# Mutating a minibinder against a flavodoxin-like protein

The target is a flavodoxin-like domain-containing protein from core chlorophytes.

Target sequence: MPFDSYYGVFASRHTEEVSYQIQEALGTAEPQDISEAELSSLEGFDGLVVGAPTWNTDSDEQRSGTAWDDVLTDISGLSLSGKPVAVYGLGDSVGYGDYYCDAMEEIYRHFKEAGANMVGHWPTDDYQHSGSKSVLDDGKFCGLALDVENEDDKTEDRIKGWVAQLKSEGF

Starting binder sequence: LPEIRVRPLGQKEDISVEEVVRNAREAVREYLREEGISEEDVEAIDVTVNPRGELYMVKIILKSGRAIYLNYRVDENGKLVLIEW

Predicted complex (target, then binder):
């Protein structure tokens, strides 16, 4: 049965909270925790918004510290040809600013490998990190970077601006 | 509880495996008690600690096959505090 809605997937309490803000602004179906999601069902939605925290390895190793870490190979094996997919990530720009939101890029990469149309690339202009694997060669984040620990006063405006952008990119 | 398996992440400080196991065991028992999960339902526990020893990632695998991810910060007293993120 075809799905005619956008779907949010989260992995932690703060990403769950973000998913509800996105649901309200974009009109997604009820968001679901990645630990409970049926991965094959992702192929049926009109678009996906997925999010994860970053477990700070203080190194080049990328981890979210969530069930995402167990499913990425399965994600890359999905058939998501042309489906708009946007990623958001949480990071700690003060404590781990050399590896800011590194987990988001790992997730981005696996969805891209599945054939998804990756959208939601975001400017770095308003950010204070010193390094991030999530910053692509063109100088943009591969998705929406958020810092609820150190910059929570910016979270709402960042989400609103990002959702507005997503609507112009196929959502 | 089953044996806790510790994975090092290029530790920048000399972190005792025995201390990691003790801290993680205490934290897991507290979590299981609060959630009403029997220790007999636990199949495996994997622990990763970041290089400075400030963060613990604890993966509990239940006999049912369910995996629980818990992330802790080490406080000023050396106690693990669950991160709500």
């Amino acid at each position: 049965m075809p799905f005619d809605s956008y779907y949010g997937v989260f992995a932690s309490r703060h990403t769950e909270e973000v998913s509800y803000q996105i649901q309200e602004a974009l009109g997604t179906a009820e968001p679901q925790d990645i630990s409970e999601a049926e991965l094959s069902s992702l192929e049926g939605f009109d678009g996906l918004v997925v999010g994860a925290p970053t477990w700070n390895t203080d190194s080049d190793e990328q981890r979210s510290g969530t069930a995402w870490d167990d499913v990425l190979t399965d994600i890359s094996g999905l058939s998501l040809s042309g489906k708009p997919v946007a990623v958001y990530g949480l990071g700690d720009s003060v404590g781990y600013g050399d590896y800011y939101c590194d987990a988001m890029e790992e997730i981005y990469r696996h969805f891209k490998e599945a054939g998804a149309n990756m959208v939601g690339h975001w400017p770095t202009d308003d950010y204070q990190h010193s390094g991030s694997k999530s910053v692509l060669d063109d100088g943009k984040f591969c998705g929406l970077a958020l810092d609820v620990e150190n910059e929570d006063d910016k979270t709402e405006d960042r989400i609103k601006g990002w959702v507005a952008q997503l609507k112009s990119e196929g959502f | 509880l089953p044996e806790i398996r510790v994975r090092p992440l290029g530790q920048k400080e000399d972190i005792s495996v025995e201390e990691v196991v003790r801290n993680a065991r205490e934290a897991v028992r507290e979590y299981l008690r609060e959630e009403g999960i029997s220790e007999e339902d636990v199949e495996a526990i994997d622990v990763t600690v970041n290089p400075r020893g400030e963060l613990y990632m604890v993966k509990i695998i239940l006999k049912s096959g369910r995996a629980i991810y818990l992330n802790y910060r080490v406080d000023e007293n050396g106690k693990l505090v669950l991160i709500e993120w």

Every structure and binding effect described here is computed, and none is measured.

## 1. Tyr69Pro

Tyr69, on the binder's fourth strand, rests against target Thr66, Ala67 and Asp70 and hydrogen-bonds to Asp70. Does Tyr69Pro give the target a stronger partner than the starting design, our baseline?

Prediction: No, a far weaker one. The variant cannot be placed reliably on the target. Proline removes the phenol ring and probably distorts the strand as well.

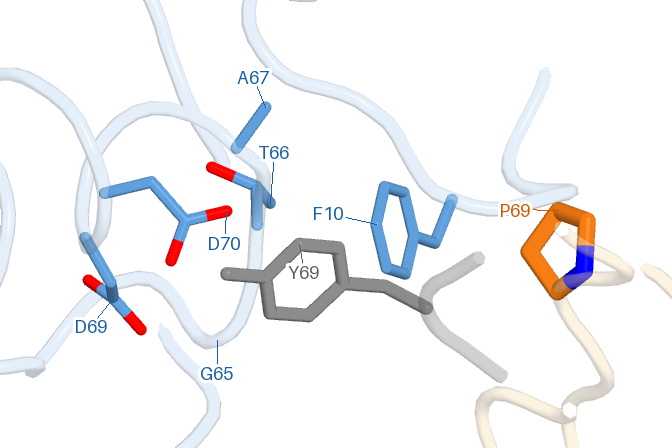
Tyr69Pro, with the old side chain gray, the new one orange, and target residues including Thr66, Ala67 and Asp70 blue. The close-ups each come from a single predicted structure, whose polar contacts are dashed; the text goes by what most predictions agree on, which may be fewer bonds.

## 2. Ala67His

Binder Ala67, on the same strand, has no consistent contact with the target. Is Ala67His a gain, a loss or neutral for binding?

Prediction: A gain, and it enters the baseline. His67 hydrogen-bonds to target Asp70, so the benefit likely comes from a polar side chain long enough to reach that carboxylate.

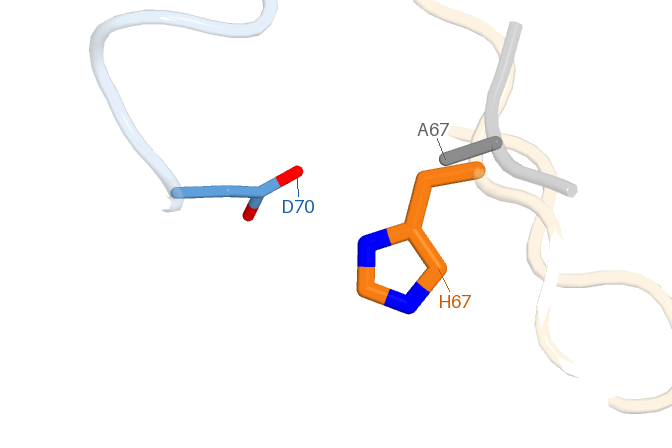
Ala67His beside target Asp70.

## 3. Thr48Met

Thr48, on the binder's second strand, lies against target Trp55. Would we expect Thr48Met to bind less well than the baseline?

Prediction: Yes, much less well. Met48 still touches Trp55, but binder Leu9 loses target Thr57, and binder Asn50 and Leu55 lose contacts with target Asn56. In this setting, the longer side chain may unsettle its neighbors.

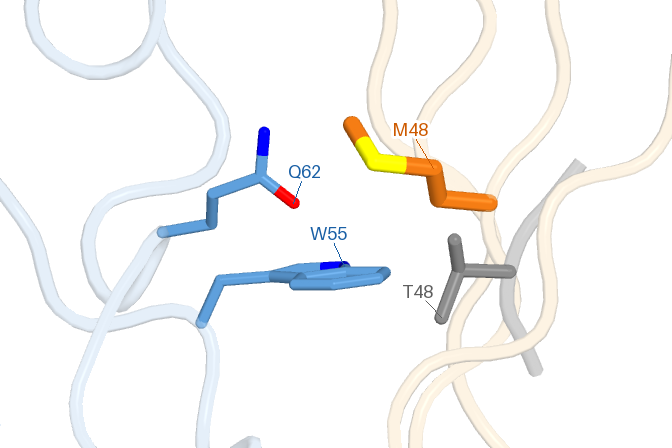
Thr48Met with target Trp55 and Gln62.

## 4. Arg52Phe

Arg52, in a binder loop, forms a salt bridge with target Asp58, touches Tyr96 and hydrogen-bonds to the Gly95 backbone. Does Arg52Phe make a stronger partner?

Prediction: No, a much weaker one. Phe52 meets target Asp58 and Tyr99, and binder Lys12 picks up a salt bridge to Asp58, but binder Leu9 loses its packing. The ring has no charge or hydrogen-bond donor, which probably makes it a poor substitute here.

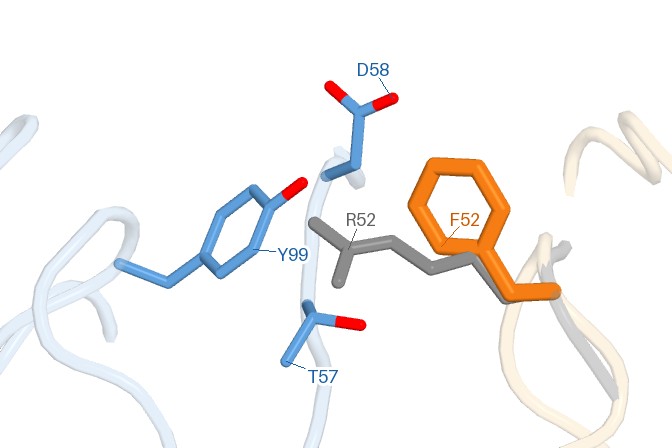
Arg52Phe with target Thr57, Asp58 and Tyr99, the old binder overlaid on the new pose.

## 5. Leu55Val

Leu55, on the binder's third strand, nestles against target Trp55, Asn56 and Tyr96. How would you label Leu55Val for binding: gain, loss or neutral?

Prediction: Loss. Val55 reaches only Trp55, and the binder shifts, making contacts through its Met57 and Ile83 while losing those of Leu9. Valine seems too short to span this patch.

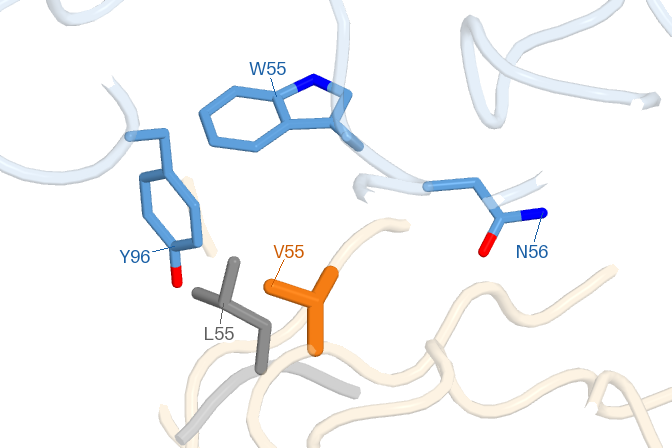
Leu55Val with target Trp55, Asn56 and Tyr96.

## 6. Leu55Ser

The baseline still has Leu55 against target Trp55, Asn56 and Tyr96. Should we anticipate weaker binding from Leu55Ser?

Prediction: Yes, far weaker. Ser55 hydrogen-bonds to Trp55, but the binder moves and its Asn50 loses the bond to the backbone of target Asn56. Taken with valine, this suggests that the position needs nonpolar bulk and reach, which a hydrogen bond does not replace.

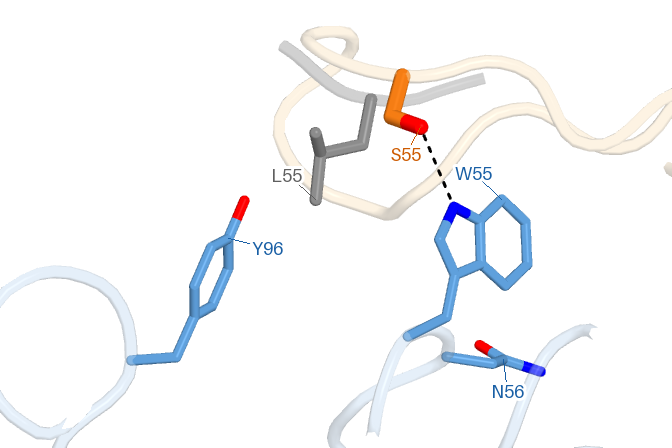
Leu55Ser with target Trp55, Asn56 and Tyr96.

## 7. Trp85Ser

The binder's terminal Trp85 leans on target Pro53 and Trp55, while its backbone hydrogen-bonds to Ser12, Arg13 and His14. Can you tell whether Trp85Ser offers the target a stronger partner?

Prediction: It offers a far weaker one. Ser85 touches only target Ala11, and the binder shifts. Even the backbone bonds disappear, suggesting that the large indole ring holds the chain end in position to make them.

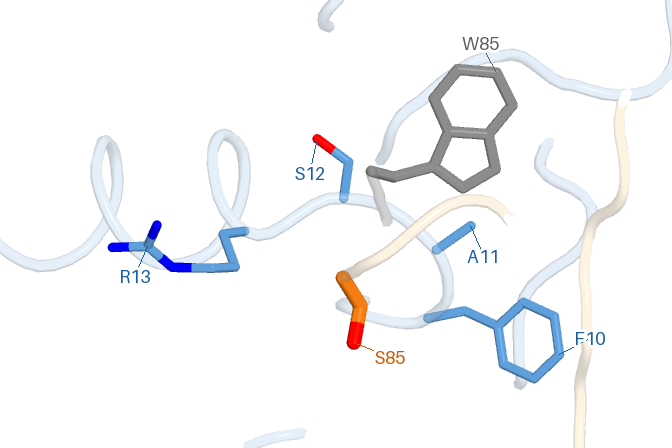
Trp85Ser with target Phe10, Ala11, Ser12 and Arg13, the old binder overlaid on the new pose.

## 8. Tyr69Arg

In the baseline, binder Tyr69 covers target Gly65, Thr66, Ala67 and Asp70, hydrogen-bonding to the last. Is Tyr69Arg a gain, a loss or neutral for binding?

Prediction: A large loss. Arg69 forms a salt bridge with Asp70 and bonds to the Thr66 backbone, but covers less of the patch. Binder His67 loses its bond to Asp70, and binder Glu84 its salt bridge to target Arg13. Complementary charge apparently cannot make up for the ring's fit.

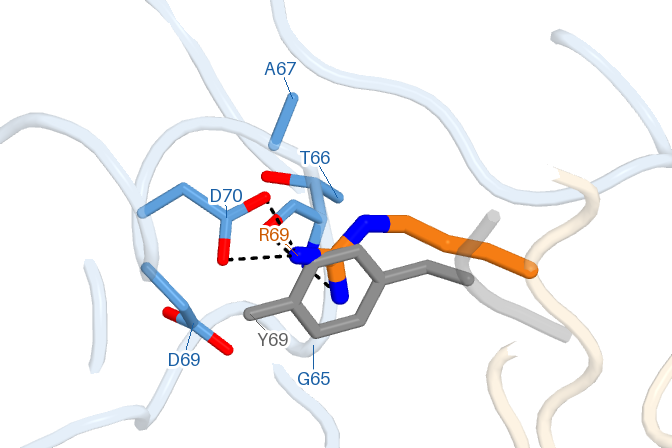
Tyr69Arg with target Gly65, Thr66, Ala67 and Asp70.

## 9. Pro8Arg/Thr48Met

Pro8, on the binder's first strand, makes no lasting target contact, while binder Thr48 touches target Trp55. Would you expect Pro8Arg/Thr48Met to bind less well than the baseline?

Prediction: No, better binding is expected, and both mutations join the baseline. Met48 now touches target Arg63 as well as Trp55, though Arg8 finds no regular partner. Since Thr48Met alone fares badly, replacing proline may let the sheet accommodate methionine. Pro8Arg is not tested alone, so its independent effect is unknown.

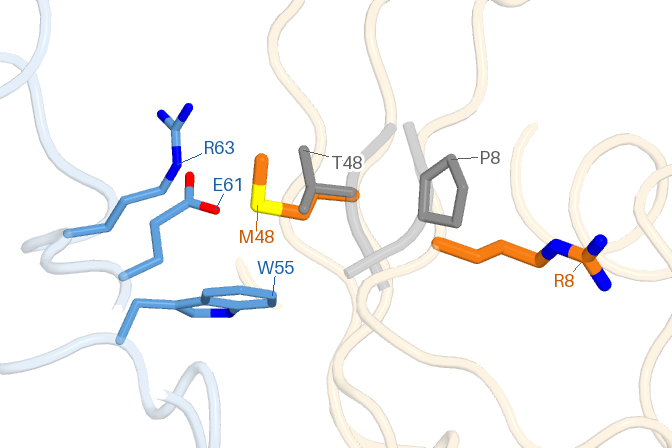
Pro8Arg/Thr48Met with target Trp55, Glu61 and Arg63.

## 10. Met57Leu

Met57, on the binder's third strand, contacts target Trp55, Arg63 and Gly65. Does Met57Leu give the target a stronger partner?

Prediction: Yes, a stronger one, which becomes the baseline. Leu57 keeps Trp55 and Gly65 but not Arg63, and binder Asn71 loses its hydrogen bond to the Gly65 backbone. These contacts do not explain the improvement; perhaps the less flexible leucine settles more easily.

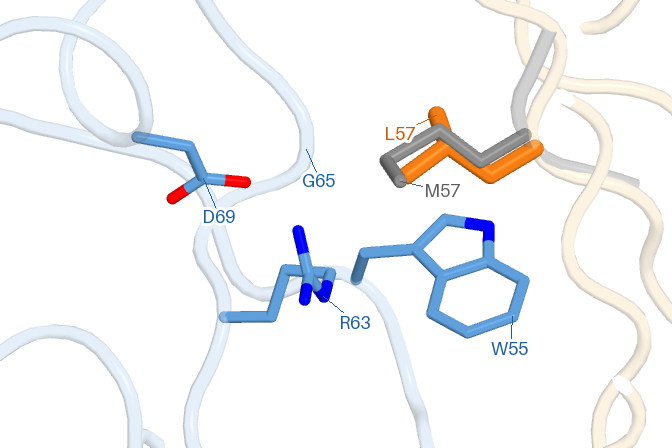
Met57Leu with target Trp55, Arg63, Gly65 and Asp69.

## 11. Tyr56His

Tyr56, also on the binder's third strand, only grazes target Trp55. Which label suits Tyr56His for binding: gain, loss or neutral?

Prediction: Loss, and a large one. His56 is just as peripheral, yet binder Met48 loses target Arg63, and binder Asn50 loses its bond to target Asn56. Tyrosine may support the binder's own structure and so position other residues.

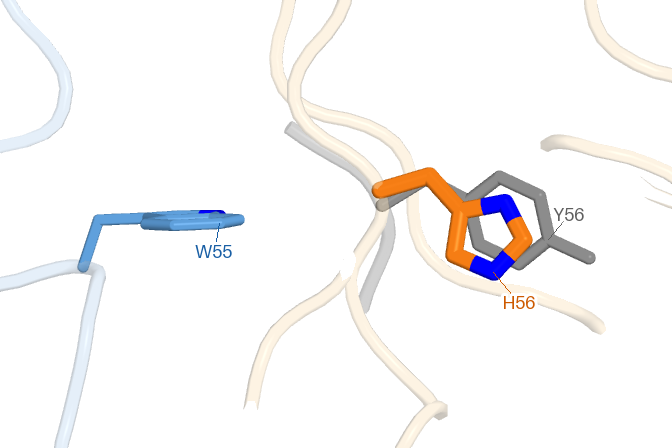
Tyr56His with target Trp55.

## 12. Arg7Glu/Tyr69Asn

Arg7, on the binder's first strand, forms a salt bridge with target Glu61 near the positive Arg63. Binder Tyr69 covers target Gly65, Thr66, Ala67 and Asp70. Would one anticipate weaker binding from Arg7Glu/Tyr69Asn?

Prediction: Yes, much weaker. Glu7 faces the like charge of Glu61, and Asn69 retains only Gly65 and Thr66. Both repulsion and reduced packing plausibly hurt, but their shares cannot be separated.

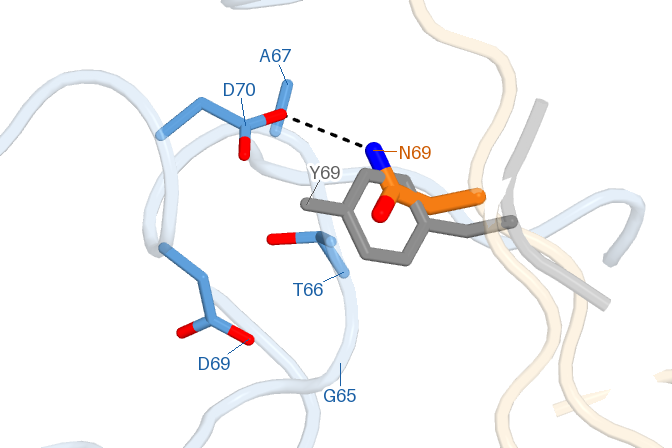
Tyr69Asn with target Gly65, Thr66, Ala67 and Asp70.

## 13. Met48Leu

Binder Met48 reaches from the second strand to target Trp55 and Arg63. Is the Met48Leu variant a stronger partner than the baseline?

Prediction: No, a roughly equivalent one, so methionine stays. Leu48 touches the same residues, suggesting that either nonpolar side chain serves in this background.

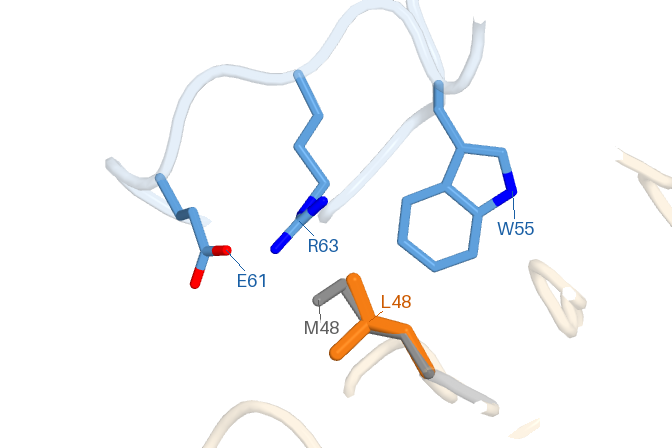
Met48Leu with target Trp55, Glu61 and Arg63.

## 14. Leu9Glu

Leu9, in a binder loop, sits against target Trp55 and Thr57. Would you call Leu9Glu a gain, a loss or neutral for binding?

Prediction: A large loss. Glu9 has no persistent target contact, binder Asn50 loses target Thr57, and binder Leu55 loses target Asn56. A carboxylate probably prefers water to the surface that leucine covers.

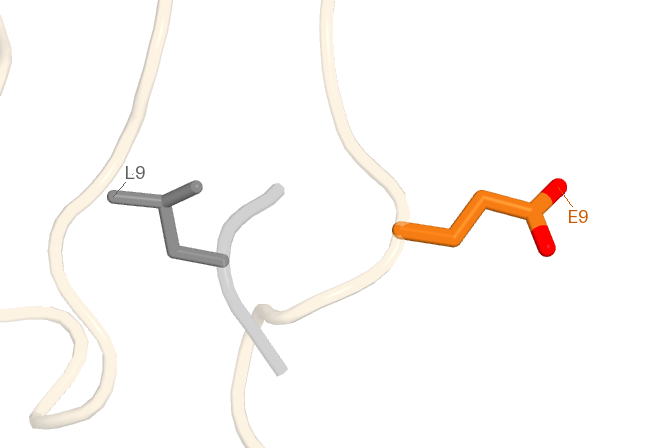
Leu9Glu, the old binder overlaid on the new pose.

## 15. Tyr56Trp

Binder Tyr56 makes only glancing contact with target Trp55. Should Tyr56Trp be expected to bind less well than the baseline?

Prediction: Yes, far less well. Trp56 also just brushes the target, while binder Arg7 loses its salt bridge to target Glu61 and binder Leu9 loses target Thr57. With both smaller and larger rings faring badly, tyrosine's particular fit within the binder may be what matters.

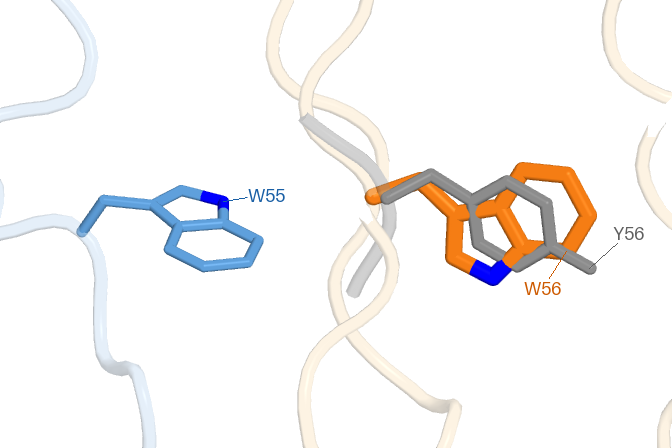
Tyr56Trp with target Trp55.

## 16. His67Arg/Tyr69Arg

On the binder's fourth strand, His67 and Tyr69 both hydrogen-bond to target Asp70, and the tyrosine also covers target Gly65 through Ala67. Does His67Arg/Tyr69Arg give the target a stronger partner?

Prediction: No, a far weaker one, with no dependable bound arrangement. Tyr69Arg already does poorly alone, so losing the ring may suffice to explain this; the effect of His67Arg is unresolved.

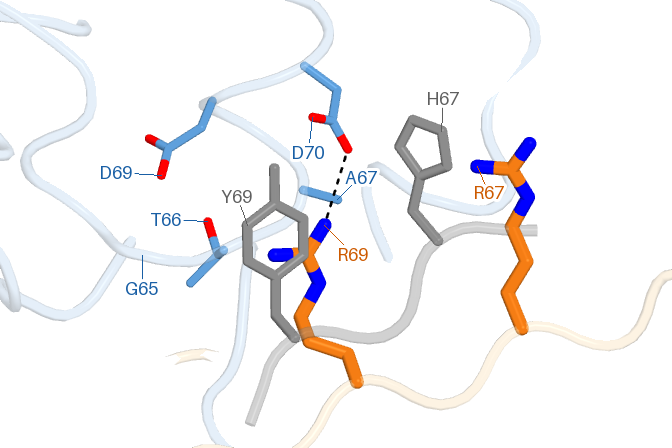
His67Arg/Tyr69Arg with target Gly65, Thr66, Ala67, Asp69 and Asp70.

## What the target wants

The best design carries Pro8Arg/Thr48Met/Met57Leu/Ala67His. It is predicted to bind far better than the starting design, through a confidently modelled interface.

Final binder sequence: LPEIRVRRLGQKEDISVEEVVRNAREAVREYLREEGISEEDVEAIDVMVNPRGELYLVKIILKSGRHIYLNYRVDENGKLVLIEW

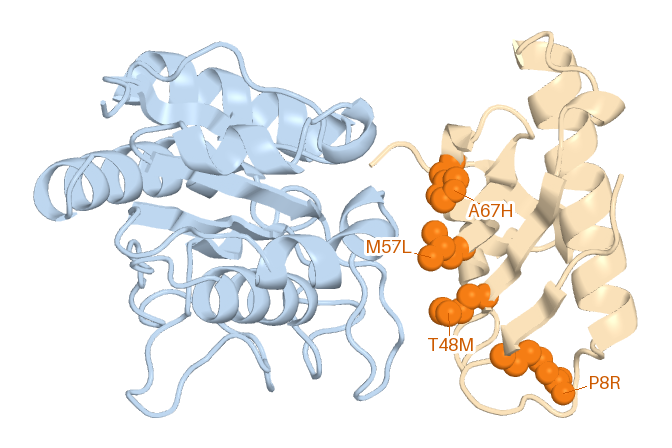
The final complex, with the target pale blue, the binder pale orange and the mutated side chains as orange spheres.

The predictions favor nonpolar side chains around target Trp55: leucine at binder positions 9, 55 and 57, tryptophan at 85, and methionine or leucine at 48 when Arg8 is present. They also favor binder Tyr69 across target Gly65 to Ala67, with binder His67 joining it in hydrogen-bonding to target Asp70.

Around this packing, the favored design pairs opposite charges: binder Arg7, Arg52, Lys59 and Glu84 meet target Glu61, Asp58, Asp70 and Arg13, respectively. Of those binder residues, only Arg52 is tested alone.

On the binder, the predictions argue against shrinking Leu55 or Trp85, putting an acid at position 9, trading Arg52 for a nonpolar ring, or introducing Met48 beside an unchanged Pro8. They favor keeping Tyr69 even when a salt bridge is on offer, and keeping Tyr56 although it scarcely meets the target.